User: The target is Retinol-binding protein pinta-like: MATAIDLSDNQEAKKFAEEELNETDETRVNSLEELKRWLQEEPQLHARLEDQYLLAFLRGSKFNMEKTKKKVKNYYKMRRDVPEWFSNRDPELNQMQELIKLGCFVPLKKKQDNRLVVIIRTAAHNPSIHTQDDVFKAGTMMMDVAAMENVISSHLYGVTAILDMTGQSFAHVRQLTPSIIGKAVNCWQNYHIRPKHLEFINAPTAVHVVISIFKSFMNSKLRERVRTHLPGQLKDLYTVVDPKILPPEYGGEGETMQELIDYWNDKYISYKSWFLDDEQYKAD

The starting minibinder is: MKYSKEEFKEMDKAYFKLLDFAEENGIEDSSPDKFLRELSPEFFDENPEFKEVLDFFLKVLKDLKEI

Predicted complex (target, then binder):
Amino acid sequence: MATAIDLSDNQEAKKFAEEELNETDETRVNSLEELKRWLQEEPQLHARLEDQYLLAFLRGSKFNMEKTKKKVKNYYKMRRDVPEWFSNRDPELNQMQELIKLGCFVPLKKKQDNRLVVIIRTAAHNPSIHTQDDVFKAGTMMMDVAAMENVISSHLYGVTAILDMTGQSFAHVRQLTPSIIGKAVNCWQNYHIRPKHLEFINAPTAVHVVISIFKSFMNSKLRERVRTHLPGQLKDLYTVVDPKILPPEYGGEGETMQELIDYWNDKYISYKSWFLDDEQYKAD
Amino acid sequence: MKYSKEEFKEMDKAYFKLLDFAEENGIEDSSPDKFLRELSPEFFDENPEFKEVLDFFLKVLKDLKEI
């Protein structure tokens, strides 16, 4: 965590940050000072003030201070407005354990072009048992833990998400309402990480309405990052993800899905105290 | 969020009506644009309530895109 602040032990990342994110030693120090002063004048946000949390937003917005302030404000307001996703994020609750063990959100340990890769299995849960809000709560827990374990890959280089829609049923589609999707898009556009690629795979025909709603709520920048791949037509996916890094379940040579699920479950449990403490950071 | 709870409730109602109608009529792709392209004028004449639900949902989605 501390070595990811000034990038002094990673010259490749430091060069990327300078060339792509407008981050130099000077802009980093000055922007952190400005953002902290601004947040101290905004106590109703109850924002975290530590460098690591502020840098996440600065890097995600390429050190554009106006965009950074807007994202930070929206992020903490969202945490207030969507308690169903951001309150009581205890990884040991029965429903959280069930969802984690089903592999709804599974980061890879192998990176693609320094980016974090995450497999999202949109139909892994049982819609008769699990609510979509609980699924997305587990998703916010994954985003936070995976980012903290992979700061450079998630905040500097960005995230590639593969949304595997295999097994999506009509019941799953009914859970993905405009209200739920609106919350999800707002979350993705204002989080401390941003997806560089949103790759929907194996979508059955009934899911197209869901994808259309997602895209209609997105700003143009996020919408450009969405691609949909028909079953059996994954060659375009392979332009952004080397298939060899994928789990064997996806034809690759990486860790199995179960190995990754077990690894990340241990990580979520190790962050239990952090999650409970983190709940206080939300706007009034 | 840029829409009120009441606005999202109305969007959700239209969504459920659209999905119910699609399921009842064996329509494989529930995207509003595809519905308009694939269904004949005779279908809409025989199913005026579907036209109304589809128009409402398209209006809601268009309003969301304008913001």

Model: All structures and outcomes here are computed predictions, with no binding measured.

User: Round 1 puts D29L and F57I into the binder. What happens?

Model: Loop residue D29 touches target T205 and hydrogen-bonds to H208, while F57 in helix 4 meets target I213. The variant is less likely to bind, by the model. L29 reaches target V209, and I57 has no steady partner. Losing either the hydrogen bond or the ring could explain it.

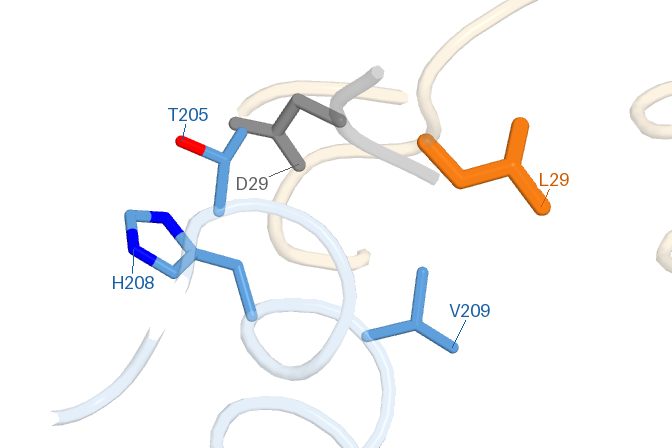
D29L with target T205, H208 and V209, showing the old side chain gray, the new orange and target residues blue. In every panel, a dashed line is a polar contact in that particular model; the text counts only contacts that most of the models share.

User: What about M1Q, F8S, D29S and L64F?

Model: M1 touches target G182, K183 and N186, and F8 in helix 1 covers target P178, S179, G182 and F217. D29 bonds to target H208, and L64 meets F217. Predicted binding becomes less likely. The pose shifts, Q1 nearly disengages, and S8 keeps only S179. S29 finds target F170 and F64 finds target K215 and R223, apparently without compensating.

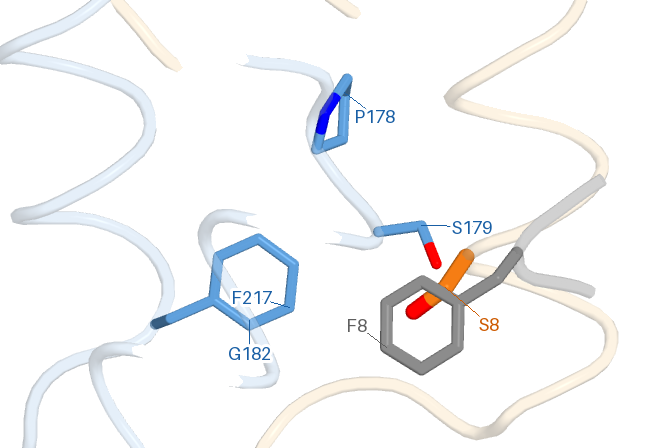
F8S with target P178, S179, G182 and F217.

User: And D12S, Y15V, E28S and K65T?

Model: D12 hydrogen-bonds to target S179. Y15 bonds to the target backbone at V173 and L176 and lies against L176, T177, P178, V209 and I213. E28 shares a backbone bond with target A206, and K65 grazes target S216. The model finds binding far less likely. No reliable pose emerges, so lost helix 1 hydrogen bonds are only a suspected cause.

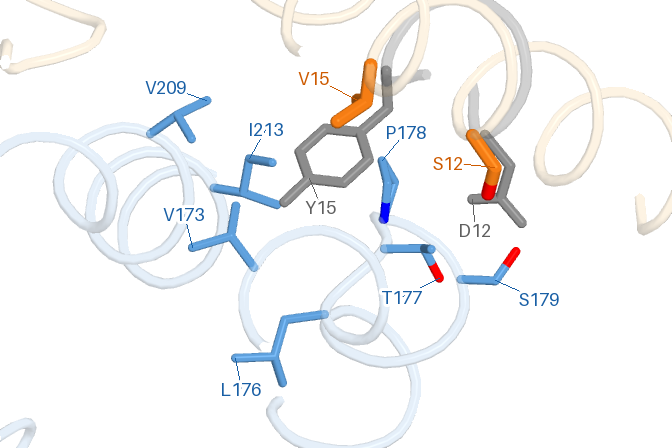
Y15V and D12S on the earlier pose, with target V173, L176, T177, P178, S179, V209 and I213.

User: How do D12L and L61V fare?

Model: D12 bonds to both backbone and side chain of target S179, while L61 brushes target I213 and S216. This pair is far less likely to bind, by the model, and cannot be placed confidently. Leucine's side chain cannot form those bonds, though L61V may contribute.

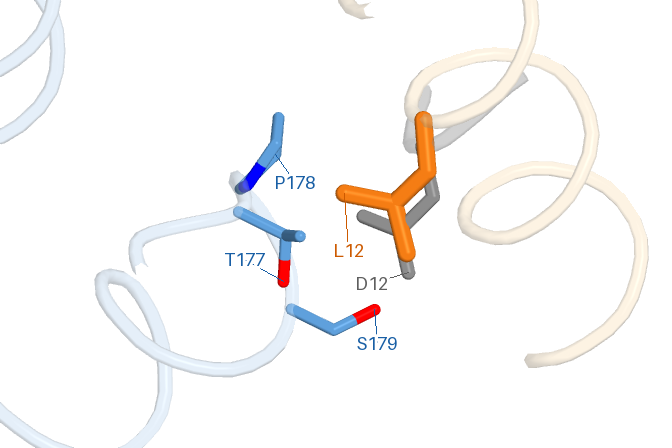
D12L on the earlier pose, with target T177, P178 and S179.

User: Round 5 pairs Y15I with S31W.

Model: Y15 bonds to the backbone of target V173 and L176, and loop residue S31 skims target V209. The predicted chance of binding falls sharply. I15 retains only target P178, W31 meets target F170 and V209, and D29 loses its bond to H208. Isoleucine probably cannot replace tyrosine's reach and hydroxyl. The start remains the baseline.

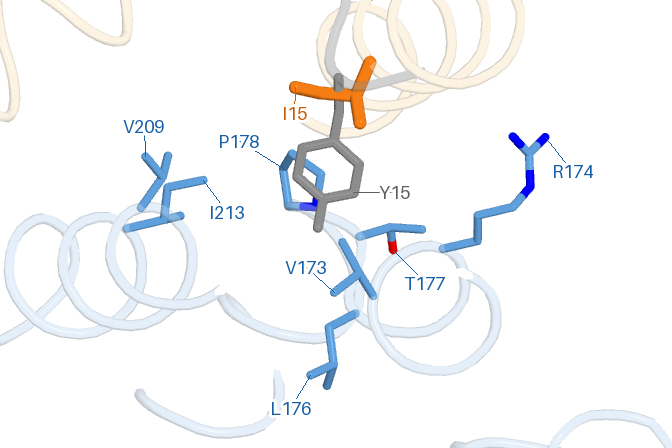
Y15I with target V173, R174, L176, T177, P178, V209 and I213.

User: What do E28L and D33Y do?

Model: Loop residue E28 has its backbone bond to target A206, while D33 in helix 2 has no stable contact. The model rates this design more likely to bind, and it becomes the baseline. L28 rests on target F170, plausibly a good nonpolar match, while Y33 finds no steady partner. The pose shifts, bringing binder L39, L54 and F56 onto target I213, F214 and P178, respectively. Y15 leaves target V209 and I213, and D29's bond to H208 goes. Neither substitution earns the credit alone.

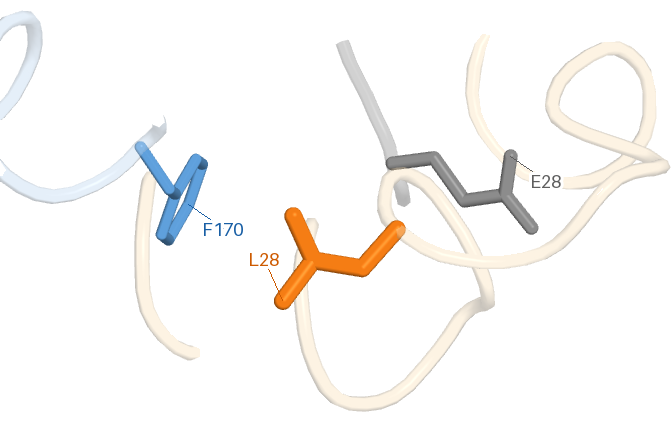
E28L with target F170, the old binder laid onto the new pose.

User: From there, what about F8L, K9Y, F56I and E66K?

Model: F8 covers target P178, S179 and G182, and F56 covers target P178, I181 and G182. K9 and E66 graze target S179 and R225, respectively. Binding is far less likely in the prediction. The binder sits differently, and of the four only L8 holds a contact, with S179. The two rings may help set the orientation.

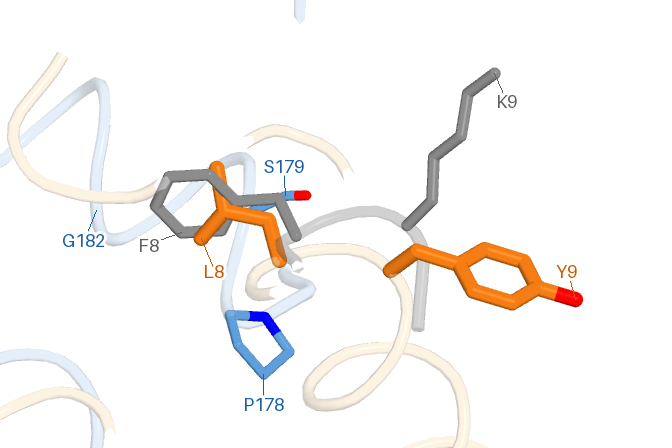
F8L and K9Y with target P178, S179 and G182.

User: Round 8 brings Y3F, L28E, Y33D and L54F.

Model: L28 touches target F170, and L54 touches target F214 and F217. Neither tyrosine has a steady partner. By the model, the variant is much less likely to bind. In a shifted pose, E28 and F54 disengage, while F3 meets target F217 and D33 meets target A206. Undoing round 6 may be responsible, as may extra bulk at 54.

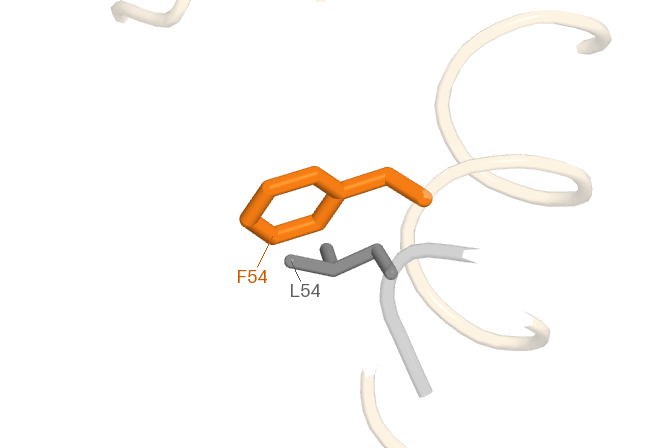
L54F, the old binder laid onto the new pose, with no target residue near enough to draw.

User: And S40Y with K65L?

Model: Loop residue S40 has no lasting contact, while K65 in helix 4 lies against target R225 and makes a backbone hydrogen bond to it. The modelled likelihood of binding drops steeply. L65 keeps that bond and adds target L222 and V226, Y40 stays unengaged, and binder L39 leaves target I213. These contacts don't explain so large a drop.

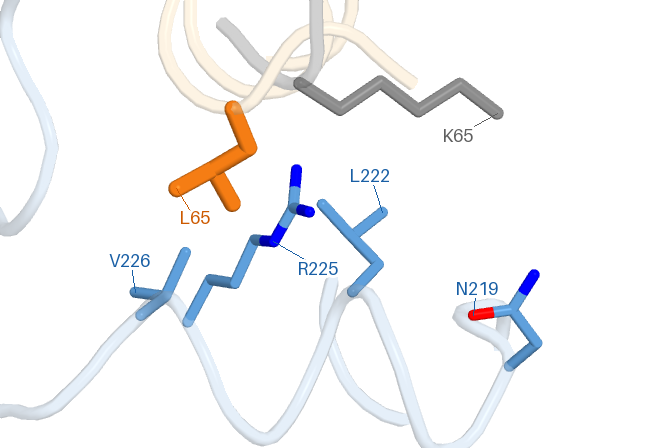
K65L with target N219, L222, R225 and V226.

User: What follows from Y33D, E46K, F56E and L64N?

Model: F56 covers target P178, I181 and G182, and L64 meets target L198. Y33 and E46 lack steady partners. The design comes out less likely to bind in the model. E56 and N64 lose contact, K46 gains none, and D33 meets target P204. The pose shifts, drawing binder Y3, F8 and M11 onto target F217. Polar side chains probably suit helix 4's greasy docking site poorly.

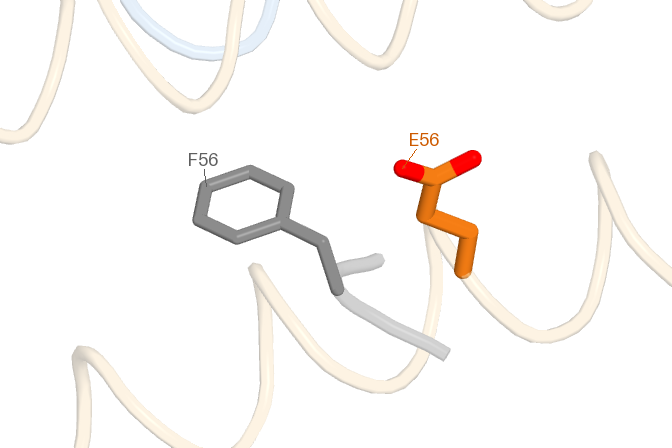
F56E, the old binder laid onto the new pose, with no target residue near enough to draw.

User: How about F8Y and P32A?

Model: F8 lies over target P178, S179 and G182, and P32 in helix 2 has no stable contact. The model makes binding far less likely. Y8 keeps those partners and adds target F217, while A32 stays unengaged. As the pose shifts, binder L39 and L54 lose target I213 and F214. Either the added hydroxyl or the loss of proline's rigidity might alter the seating.

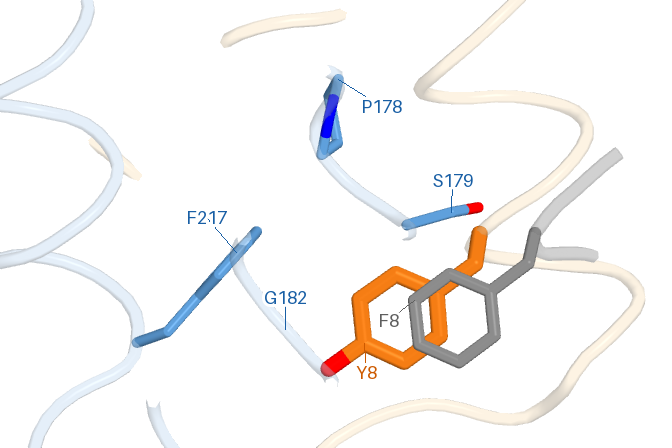
F8Y with target P178, S179, G182 and F217.

User: Round 12 combines Y33R, L36K, L54M and F57Y.

Model: Y33 has no steady partner. L36 touches target V209 and I213, L54 touches target F214 and F217, and F57 touches target P178, I181 and F214. Binding is predicted to be much less likely. In a different pose, M54 meets V209, Y57 meets V209 and I213, K36 grazes target P204, and R33 remains free. Added charge and polarity may disrupt this nonpolar face.

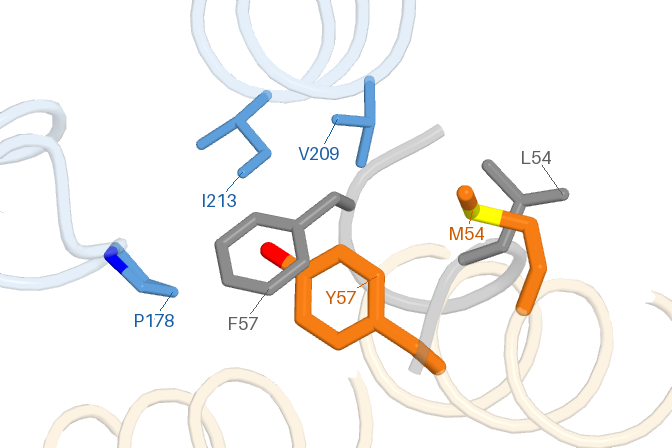
F57Y and L54M with target P178, V209 and I213, the old binder laid onto the new pose.

User: What about S30E, L36G, K65L and E66K?

Model: S30 has no lasting contact, L36 touches target V209 and I213, K65 bonds to target R225, and E66 brushes it. This variant is more likely to bind, by the model, and becomes the baseline. L65 lies against target R225, V226 and H229, K66 still brushes R225, and E30 and G36 hold no contacts. Binder L58 gains target M218, while L61 loses it and F214. Broader packing at 65 may help, but K65L also appears in round 9, so its companions evidently matter.

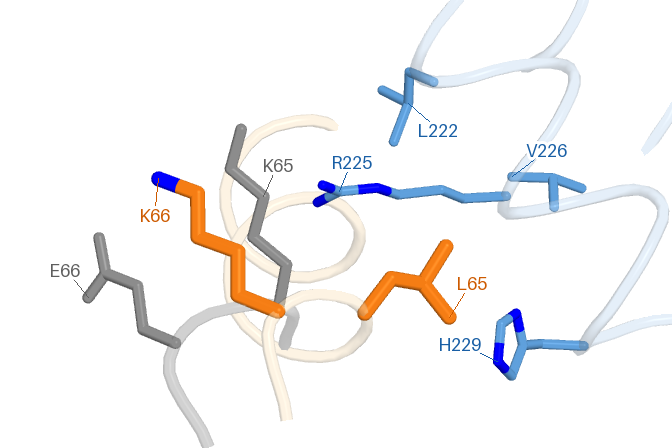
K65L and E66K with target L222, R225, V226 and H229, the old binder laid onto the new pose.

User: And M11R, D12L, F35I and V60K?

Model: M11 touches target P178, and D12 bonds to target S179. F35 covers target V209, S212 and I213, and V60 meets target I181 and V185. The model judges binding far less likely and gives no dependable pose. Lost hydrogen bonds and charges facing nonpolar surfaces are both plausible causes.

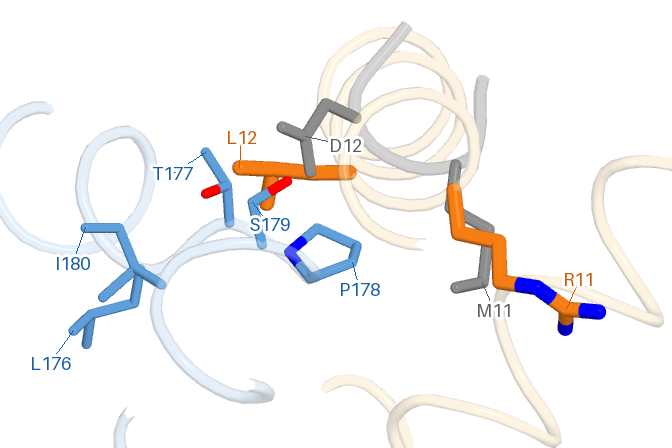
D12L and M11R on the earlier pose, with target L176, T177, P178, S179 and I180.

User: Which design is best overall?

Model: The round 13 design, carrying E28L, S30E, D33Y, L36G, K65L and E66K, is far more likely to bind than the start, by the model, and its predicted interface is confident: MKYSKEEFKEMDKAYFKLLDFAEENGILDESPYKFGRELSPEFFDENPEFKEVLDFFLKVLKDLLKI

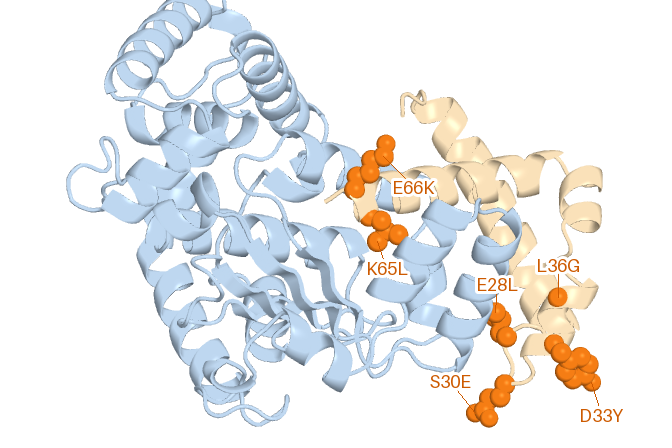
The final complex, target pale blue and binder pale orange, with side chains that differ from the start as orange spheres.

User: What does this target want from a binder?

Model: The predictions favor polar anchors on helix 1: D12 bonding to target S179, Y15 to the backbone of target V173 and L176, and D20 forming a salt bridge with target R174. Nonpolar side chains flank them, with F8 and M11 on target P178, and L19 and L28 on target F170.

They also favor a broad hydrophobic face. Binder F35, L39, F44, L54 and L58 cover the target's V209 to M218 stretch, binder F56, F57 and V60 gather around target I181, and binder L61, L64 and L65 reach target L198, F200, V226 and L230.

Substitutions always come in groups here, so individual preferences are inferred. Still, the predictions argue against replacing D12 or Y15, exchanging phenylalanine at 8, 56 or 57 even for similar residues, or putting polar side chains on helix 4's nonpolar face.